Researcher: The target is the iron-sulfur cluster assembly protein CyaY from Myxococcota, possibly a single domain of it. The binder is an antibody Fv, numbered sequentially along each chain.

Target sequence: MERGRFAKLSSKALEHIDDWLGDLEHEDLDVDLAGDVLTLSFSDGGRFIINAHSAAGQIWMAANKDAWHFDYDEATDRWVASKNGDELMATVARTVGARLGQTITP

Starting binder: VH: QVQLVQSGSELKKPGASVKVSCKASGYLALLAPMNWVRQAPGQGLEWMGWIDIDEGKPTYAQGFTGRFVFSLDTSVSTAYLQISSLKAEDTAVYYCAREDIGNIDPDYDDLYSIVWGQGTTVTVSS VL: DIQMTQSPSTLSASVGDRVTITCRASQSVYNDLAWYQQKPGKAPKLLIYKASTLQSGVPSRFSGSGSGTEFTLTISSLQPDDFATYYCQQLVSVPLTFGQGTKLEIK

Here is the predicted structure of the unmutated complex.
């Protein structure tokens, strides 16, 4: 994928997650987007990291002891991890929801 | 933090093979691809390529698509560089390096780094 | 492939001097540029990433600036410990090319 297109698509995804989780206004979650790195900080001291990696052409996510490398799927307009088929928005919803003890939907 | 520990220096004759190991330890050892970098005596740094963690798929820079093979053993968090049919011109220090993307421990301020192994000197002489 | 060109190749300066090293890319690397310091017999050490962000533990006399195709590393007041070779590296696309290096010699 061309660098400019990757930057546009990945920035859109990170900004969407930032807006979505920020709108929760959950007292146990702080969301900070700085450049191409989105940091989710939990009141128990844990953090999730989601960042755009231009050289790999991927969005990377680290949560708990897991990691995902999402590729953009043009056909579905989604970010999908090749190793297991996990989709970015669903993965964020599942992992954040589990951490907060509540169901979260995109 | 991620630490990279490489195998010891090697003295080889032309035509032999060498396999350099790079063991990753610490948090996120399996997240970022492992890079290999060459530095010939008195020369600059040269990116050789990297190997991805998920599928173990190597990417080689031009000039390293022949006798150089990257591999990975995820069970021991170790990357390997194998050089076959060694030539005198392969005499160099070989580094592994990788990004440390983030630290999910709240007590640390440094969310990004690039971690280097200590280097492995390969000397090829008659 | 993106070529990275550093200048000067060698620089002599005195303790206390302000020193600048430049790195030029053959095409835009945006802000995806790192600066390294390497001392003889040692692995490179990251100084600056994303063109201008100072790595933790690096003295504040080091700074980076630039975007696109032109970048500078500045040492505001040179110290004896700063004798080393400095490299830039673009991190925007494979191959992740380095500049050829700048050797900084203290007078």
């Amino acid at each position: 994928m061309e660098r400019g297109r990757f930057a546009k698509l990945s920035s859109k995804a990170l900004e969407h997650i930032d807006d979505w989780l920020g709108d929760l206004e959950h007292e146990d979650l702080d969301v900070d987007l700085a450049g191409d790195v989105l940091t989710l900080s939990f009141s128990d001291g844990g953090r999730f990291i989601i960042n755009a990696h231009s050289a790999a052409g991927q969005i990377w996510m680290a949560a708990n002891k897991d990691a995902w490398h999402f590729d953009y799927d043009e056909a579905t307009d989604r970010w999908v991890a090749s190793k297991n088929g996990d989709e970015l928005m669903a993965t964020v919803a599942r992992t954040v929801g589990a951490r907060l003890g509540q169901t979260i939907t995109p | 933090q991620v630490q990279l520990v490489q195998s010891g220096s090697e003295l080889k004759k032309p035509g032999a093979s060498v396999k350099v190991s790079c063991k990753a330890s610490g948090y996120l050892a399996l997240l970022a691809p492992m890079n290999w970098v060459r530095q010939a005596p008195g020369q600059g740094l040269e990116w050789m390529g990297w190997i991805d963690i998920d599928e173990g798929k190597p990417t080689y820079a031009q000039g390293f698509t022949g006798r150089f093979v990257f591999s990975l053993d995820t069970s021991v968090s170790t990357a390997y560089l194998q050089i076959s049919s060694l030539k005198a011109e392969d005499t160099a220090v070989y580094y592994c390096a990788r990004e440390d993307i983030g630290n999910i421990d709240p007590d640390y301020d440094d969310l990004y780094s690039i971690v280097w192994g200590q280097g492995t000197t390969v000397t090829v002489s008659s | 492939d993106i070529q990275m060109t550093q200048s000067p190749s060698t620089l002599s300066a005195s303790v206390g001097d302000r020193v600048t090293i430049t790195c030029r890319a053959s095409q835009s690397v945006y802000n995806d540029l790192a600066w390294y310091q390497q001392k003889p017999g040692k692995a490179p050490k990251l100084l600056i990433y994303k063109a201008s962000t100072l790595q933790s533990g690096v003295p504040s006399r080091f700074s980076g600036s630039g975007s696109g195709t032109e970048f500078t590393l500045t040492i505001s007041s040179l110290q004896p410990d700063d004798f080393a070779t400095y490299y830039c590296q673009q991190l925007v696309s494979v191959p992740l090319t380095f500049g050829q290096g700048t050797k900084l010699e203290i007078k």

How does the starting design sit?

Modeller: Mostly across the target's strands, with an edge on its helices. Heavy-chain L31, A32, P33 and I101 cover a greasy patch around target W60, A67 and H69. Heavy-chain W50 rests on target A55 and A56, E99 hydrogen-bonds to H53, and D54 to H69. I104 and P106 lie along R47, N64 and G45. On the light chain, D32 pairs with target R3, Y30 and V92 pack against R3, and K50 pairs with D36. Everything here, structures and effects alike, is a plausible but unverified prediction from a structural model.

Researcher: Take the first candidate, with heavy-chain mutations E99R and P106I, both in CDR-H3. Could they cost the binder some of its grip on the target?

Modeller: Yes, the predicted grip loosens greatly, and the starting design remains the best design so far. E99 had hydrogen-bonded to target H53 and P106 had packed on G45; neither replacement gets a clear placement. Reversing the charge beside H53 may hurt, but the pair can't be separated.

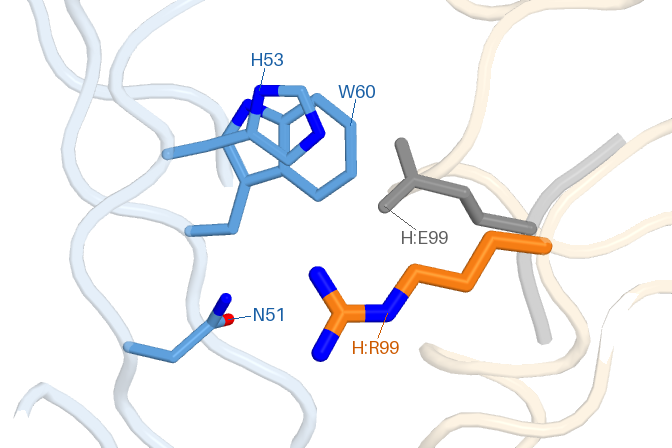
Heavy-chain E99R near target N51, H53 and W60, with the old side chain gray, the new one orange, the target blue, and the variant laid onto the earlier pose. The close-ups each come from a single predicted structure, whose polar contacts are dashed; some don't hold up in repeat predictions, and the text doesn't count them.

Researcher: Now heavy-chain E99I alone. Is it correct to say that this candidate outperforms the best design so far in binding the target?

Modeller: Incorrect; it is predicted to underperform by a wide margin, so it is not carried forward. E99 touches target H53 and hydrogen-bonds to it. Isoleucine's side chain is nonpolar and cannot replace that bond, which probably contributes to the loss. Its own position is not predicted clearly.

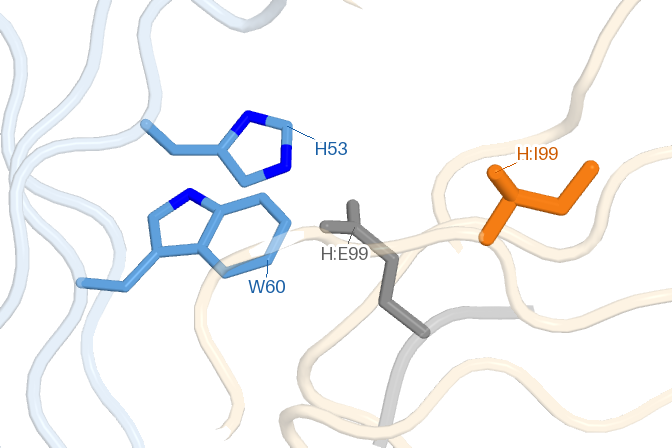
Heavy-chain E99I beside target H53 and W60, with the variant laid onto the earlier pose.

Researcher: Is light-chain L96P, in CDR-L3, tolerated without loss of affinity?

Modeller: No, some affinity is predicted to be lost, and the best design so far stands. L96 only grazes target A55, and P96 makes no lasting contact at all. So small a change in contact doesn't really explain the result.

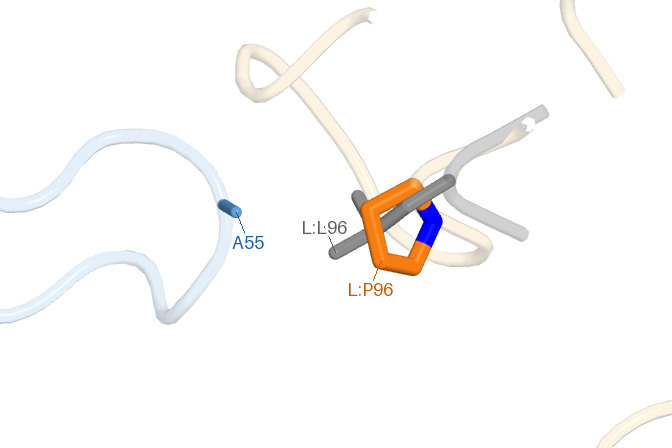
Light-chain L96P and target A55.

Researcher: Could heavy-chain W50L, in CDR-H2, cost the binder some of its grip?

Modeller: Yes, the modelled grip loosens greatly, and W50 stays. The tryptophan lies against target A55 and A56, on a helix. Leucine is also hydrophobic but much smaller, so the likely cost is lost surface over those alanines. The model gives L50 no reliable placement.

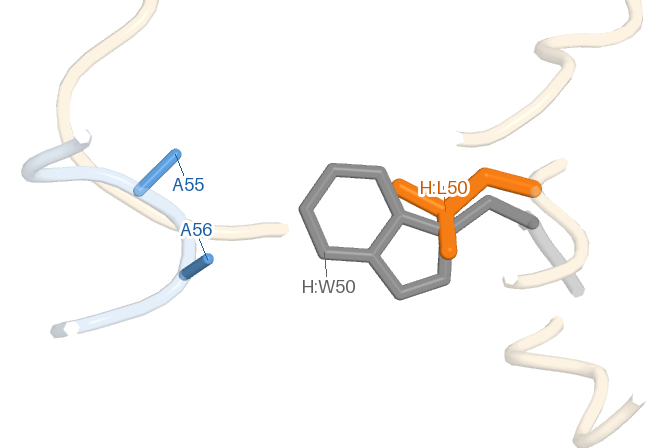
Heavy-chain W50L and target A55 and A56.

Researcher: Next, heavy-chain L28V in CDR-H1. Does this candidate outperform the best design so far?

Modeller: Correct; it is predicted to bind better, and it becomes the best design so far. The reason isn't visible at the site itself: L28 had only brushed target A62, and V28 touches nothing steadily. Nearby, L31 now packs on A62, D54 forms a salt bridge with K83, and I104 gains a backbone hydrogen bond with R47. Y27 loses its bond to N64. The benefit may be indirect.

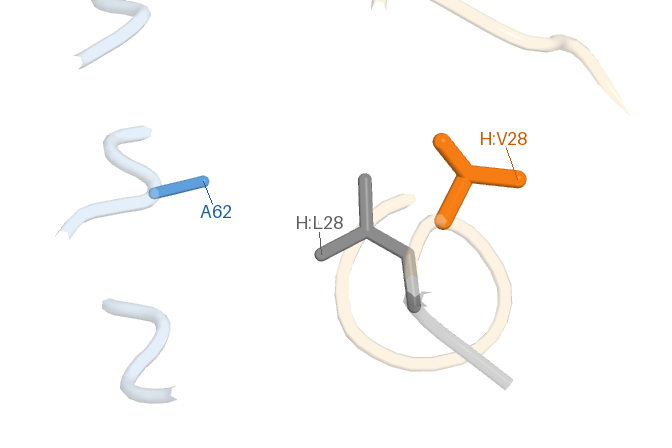
Heavy-chain L28V and target A62.

Researcher: Building on that, is heavy-chain D54H, in CDR-H2, tolerated without loss of affinity?

Modeller: No, affinity is predicted to fall, and D54 is kept. D54 hydrogen-bonds to target H69 and pairs with K83; H54 still packs on both but makes neither polar contact. Histidine is bulkier and lacks aspartate's firm negative charge. The contacts don't show which difference matters, especially as D52 picks up a bond to H69.

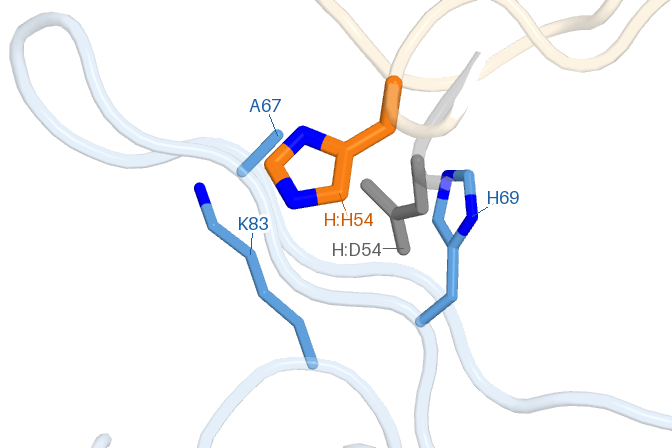
Heavy-chain D54H with target A67, H69 and K83.

Researcher: Could light-chain D32S, in CDR-L1, cost the binder some of its grip?

Modeller: Yes, a large loss of grip is predicted, and the mutation is dropped. D32 forms a salt bridge with target R3 and a hydrogen bond to S54, while S32 holds on to neither. Losing the negative charge opposite an arginine is a likely cause, although two backbone bonds from CDR-H3 to R47 disappear as well.

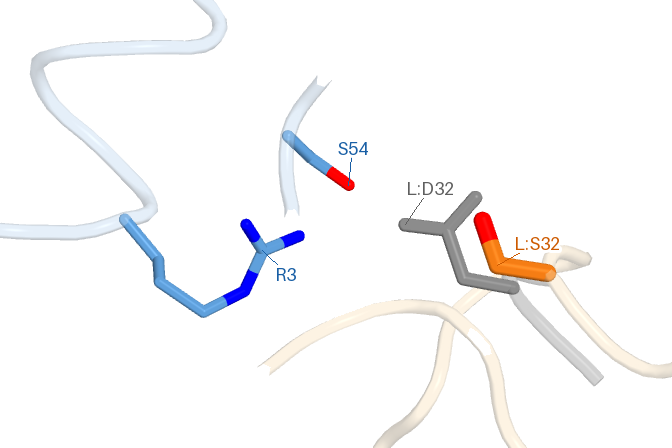
Light-chain D32S with target R3 and S54.

Researcher: Then a candidate with heavy-chain P106D and Y108D, both in CDR-H3. Is it correct to say that it outperforms the best design so far?

Modeller: Incorrect; it is predicted to underperform, and neither mutation is kept. P106 packs on target G45, whereas D106 merely skims R47. Y108's backbone bond to R47 is lost. Placing acids near an arginine doesn't pay off here, perhaps because no salt bridge forms. The two changes can't be judged separately.

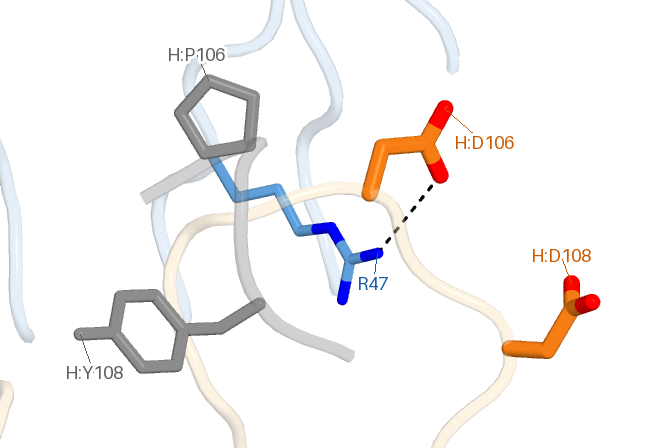
Heavy-chain P106D and Y108D near target R47, with the old binder laid onto the new pose.

Researcher: Is heavy-chain L31S, in CDR-H1, tolerated without loss of affinity?

Modeller: No, affinity is predicted to drop, and L31 stays. The leucine packs on target W60, M61 and A62. S31 keeps the backbone bond to H69 but loses all that packing. A small, polar side chain probably covers this greasy patch poorly.

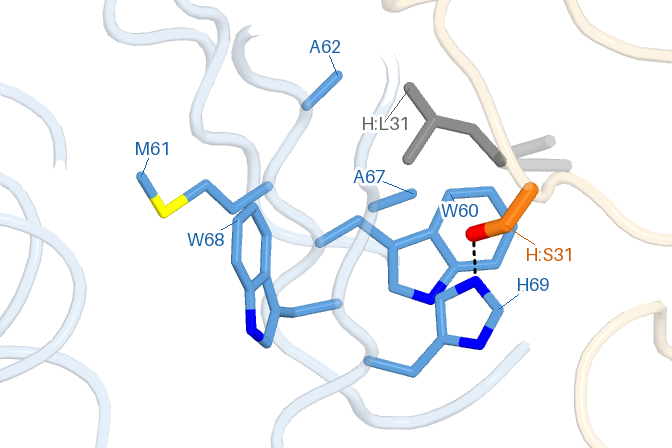
Heavy-chain L31S with target W60, M61, A62, A67, W68 and H69.

Researcher: And heavy-chain P106S on its own: could it cost the binder some of its grip?

Modeller: Yes, the grip is predicted to weaken, so P106 remains. Its packing on target G45 disappears, and S106 finds no stable partner. Serine is smaller and more polar, which may leave G45 less well covered. The D54 salt bridge with K83 is also lost, so the damage may not be purely local.

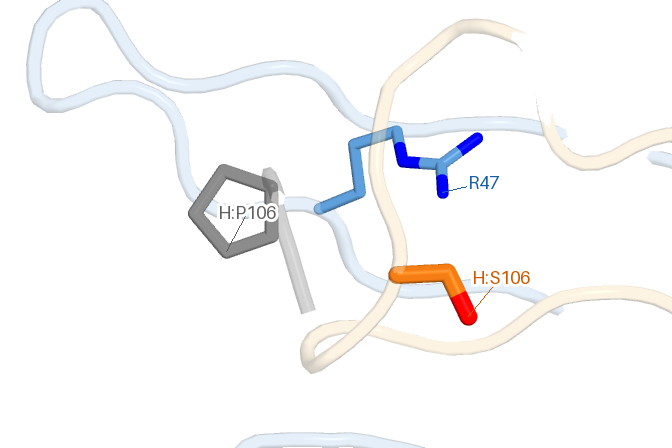
Heavy-chain P106S near target R47, with the old binder laid onto the new pose.

Researcher: Consider heavy-chain I104T, in CDR-H3, together with light-chain Y30D, in CDR-L1. Does this candidate outperform the best design so far?

Modeller: Correct; better binding is predicted, and both mutations are carried forward. T104 keeps its backbone bond with target R47 and its packing on R47 and A62, and its side chain adds a hydrogen bond to the backbone of N64. Y30 had packed on R3; D30 forms a salt bridge with it. Opposite charges plausibly help there, but the shared gain can't be credited to either mutation alone.

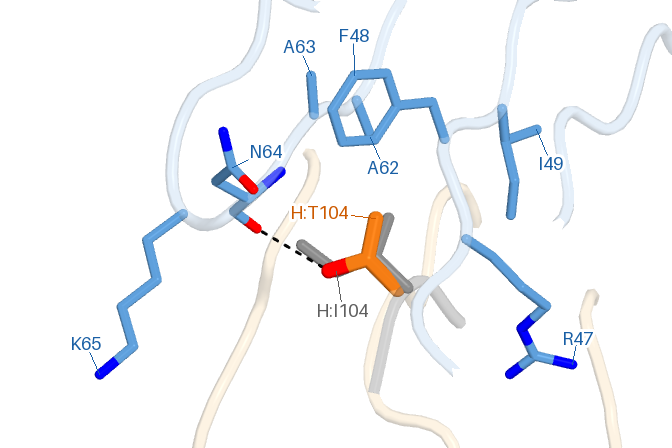
Heavy-chain I104T with target R47, F48, I49, A62, A63, N64 and K65.

Researcher: In that new background, is heavy-chain D54H tolerated without loss of affinity?

Modeller: No, a loss of affinity is again predicted, and D54 stays. This time H54 does hydrogen-bond to target H69 and packs on A67 and H69, but contact with K83 is gone. Since the bond to H69 survives, its loss can't be the explanation here. Histidine's bulk or weaker charge may be at fault.

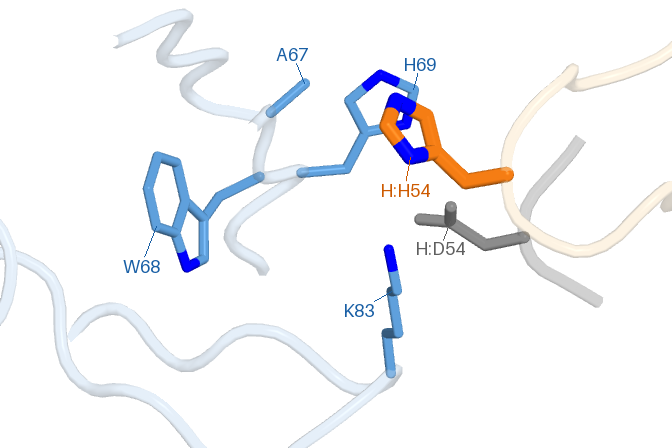
Heavy-chain D54H with target A67, W68, H69 and K83.

Researcher: Could heavy-chain L30Y with E99T cost the binder some of its grip?

Modeller: Yes, the computed grip loosens greatly, and both are rejected. L30 packs on target W60, A67 and H69, but Y30 scarcely meets the last two. T99 loses E99's contact with H53, and T104 loses its backbone bond with R47. Less hydrophobic packing is a reasonable suspect, but the mutations came together.

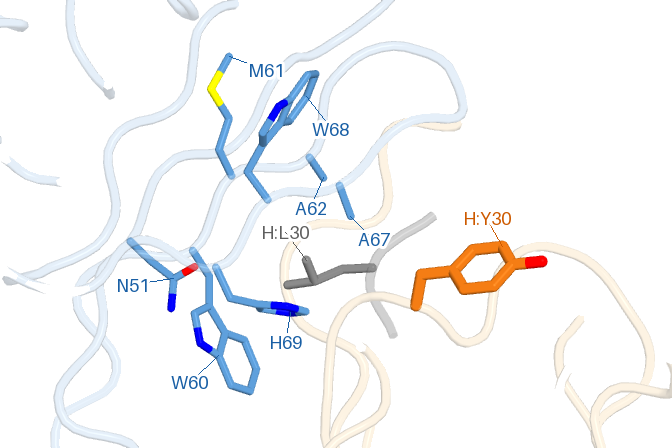
Heavy-chain L30Y with target N51, W60, M61, A62, A67, W68 and H69.

Researcher: Next is heavy-chain P33V, in CDR-H1. Is it correct to say that it outperforms the best design so far?

Modeller: Correct; it is predicted to bind better and becomes the best design so far. V33 packs on target W60 just as P33 did, so the direct contact doesn't explain the gain. Around it, L31 now reaches I49 and W60 and L30 reaches K65, while L30 and A32 leave W60 and D54 loses its bond to H69. Better hydrophobic cover from L31 may contribute.

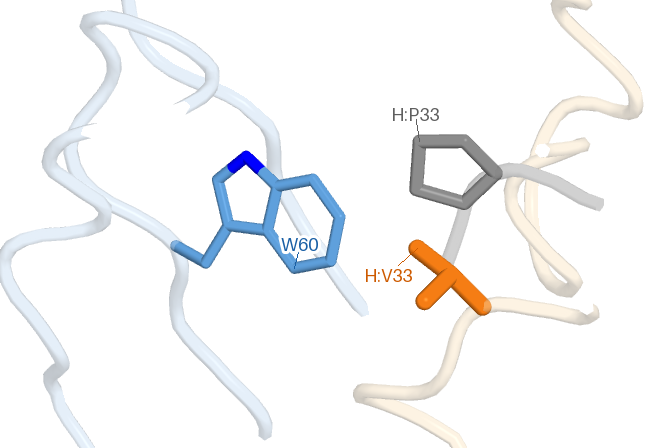
Heavy-chain P33V and target W60.

Researcher: On top of that, are heavy-chain D54S and N103S tolerated without loss of affinity?

Modeller: Yes, tolerated, with predicted affinity about unchanged, so the best design so far is kept. S54 gives up the salt bridge with target K83 and only grazes A67 and H69. S103 keeps the backbone bond to R47, and D105 adds another. That addition may offset the lost charge pair, but the two mutations can't be untangled.

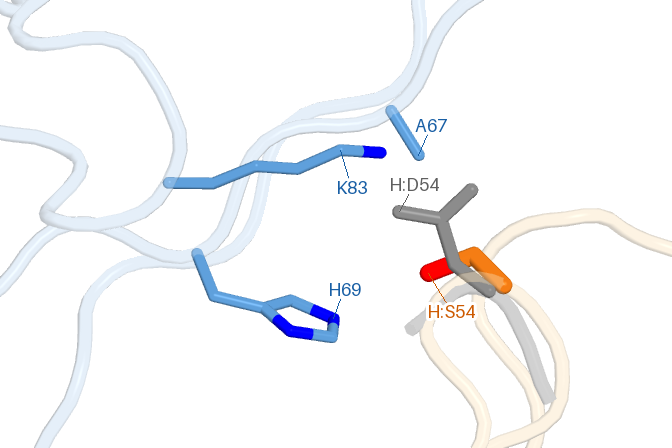
Heavy-chain D54S with target A67, H69 and K83.

Researcher: Could heavy-chain L31K with D110E cost the binder some of its grip?

Modeller: Yes, a large loss is predicted, and neither is adopted. L31 packs on target I49, W60, M61 and A62; K31 keeps none of these, touching A67 and bringing its positive charge close to K83. That swap of greasy cover for like charge is the likelier culprit, since D110 had hardly met R47. Still, the mutations were paired.

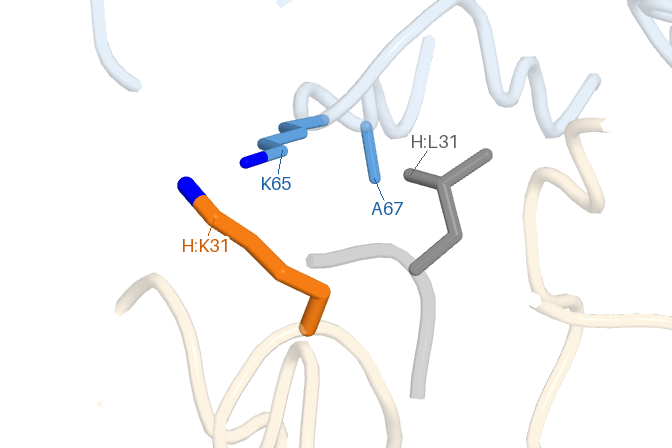
Heavy-chain L31K near target K65 and A67, with the old binder laid onto the new pose.

Researcher: What about light-chain S28A with V92E? Does this candidate outperform the best design so far?

Modeller: Incorrect; predicted performance is on par, and the best design so far is unchanged. A28 keeps the backbone bond to target R3. E92 keeps V92's contacts and adds a salt bridge with R3, but D30 loses its own. One charge pair seems to replace another, which may be why nothing is gained.

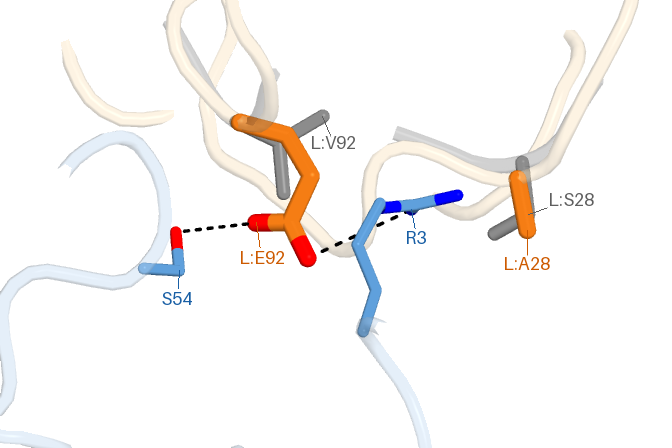
Light-chain S28A and V92E with target R3 and S54.

Researcher: Which design is the best overall?

Modeller: The one that gained P33V. It differs from the start by heavy-chain L28V, P33V and I104T and light-chain Y30D. It is predicted to bind far better than the starting design, with a confidently placed interface.

Final binder: VH: QVQLVQSGSELKKPGASVKVSCKASGYVALLAVMNWVRQAPGQGLEWMGWIDIDEGKPTYAQGFTGRFVFSLDTSVSTAYLQISSLKAEDTAVYYCAREDIGNTDPDYDDLYSIVWGQGTTVTVSS VL: DIQMTQSPSTLSASVGDRVTITCRASQSVDNDLAWYQQKPGKAPKLLIYKASTLQSGVPSRFSGSGSGTEFTLTISSLQPDDFATYYCQQLVSVPLTFGQGTKLEIK

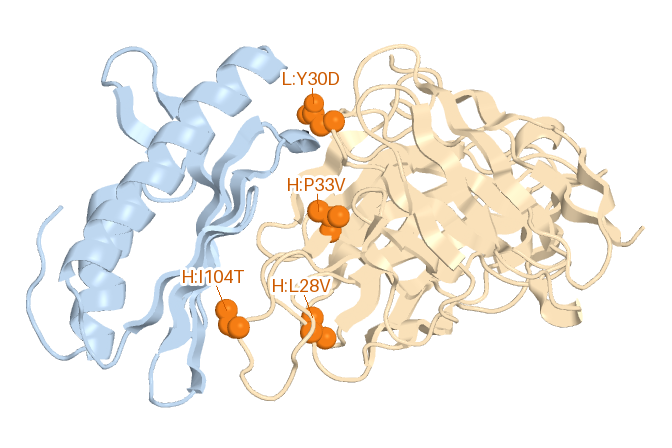
The whole final complex, with the target pale blue, the binder pale orange, and side chains that differ from the start as orange spheres.

Researcher: So what does this target want from a binder?

Modeller: The predictions favor a hydrophobic core over the strands. Heavy-chain L31 should stay greasy to cover target I49, W60, M61 and A62: serine weakens it, and lysine, tested with D110E, does worse. Valine suits positions 28 and 33, though the contacts don't fully say why. L30 is best left alone, since tyrosine failed alongside E99T.

Keep a broad aromatic at heavy-chain 50 for target A55 and A56, and proline at 106 by G45. Serine there is worse, and isoleucine and aspartate failed in pairs. CDR-H3's backbone bonds to R47 are worth preserving, and threonine at 104 is compatible with them.

Target R3 favors a light-chain acid. D30 supplies it in the final design, though it arrived with I104T; a second acid at 92 brings no gain. Losing D32 was costly, but that was tested before D30 was present. Light-chain L96 should not become proline.

Keep heavy-chain E99: every replacement coincides with a large predicted loss, and isoleucine does so alone. Yet the final design shows no clear E99 contact, so its role is uncertain. At 54, facing K83, avoid histidine. Aspartate works, and serine looks tolerable, at least alongside N103S.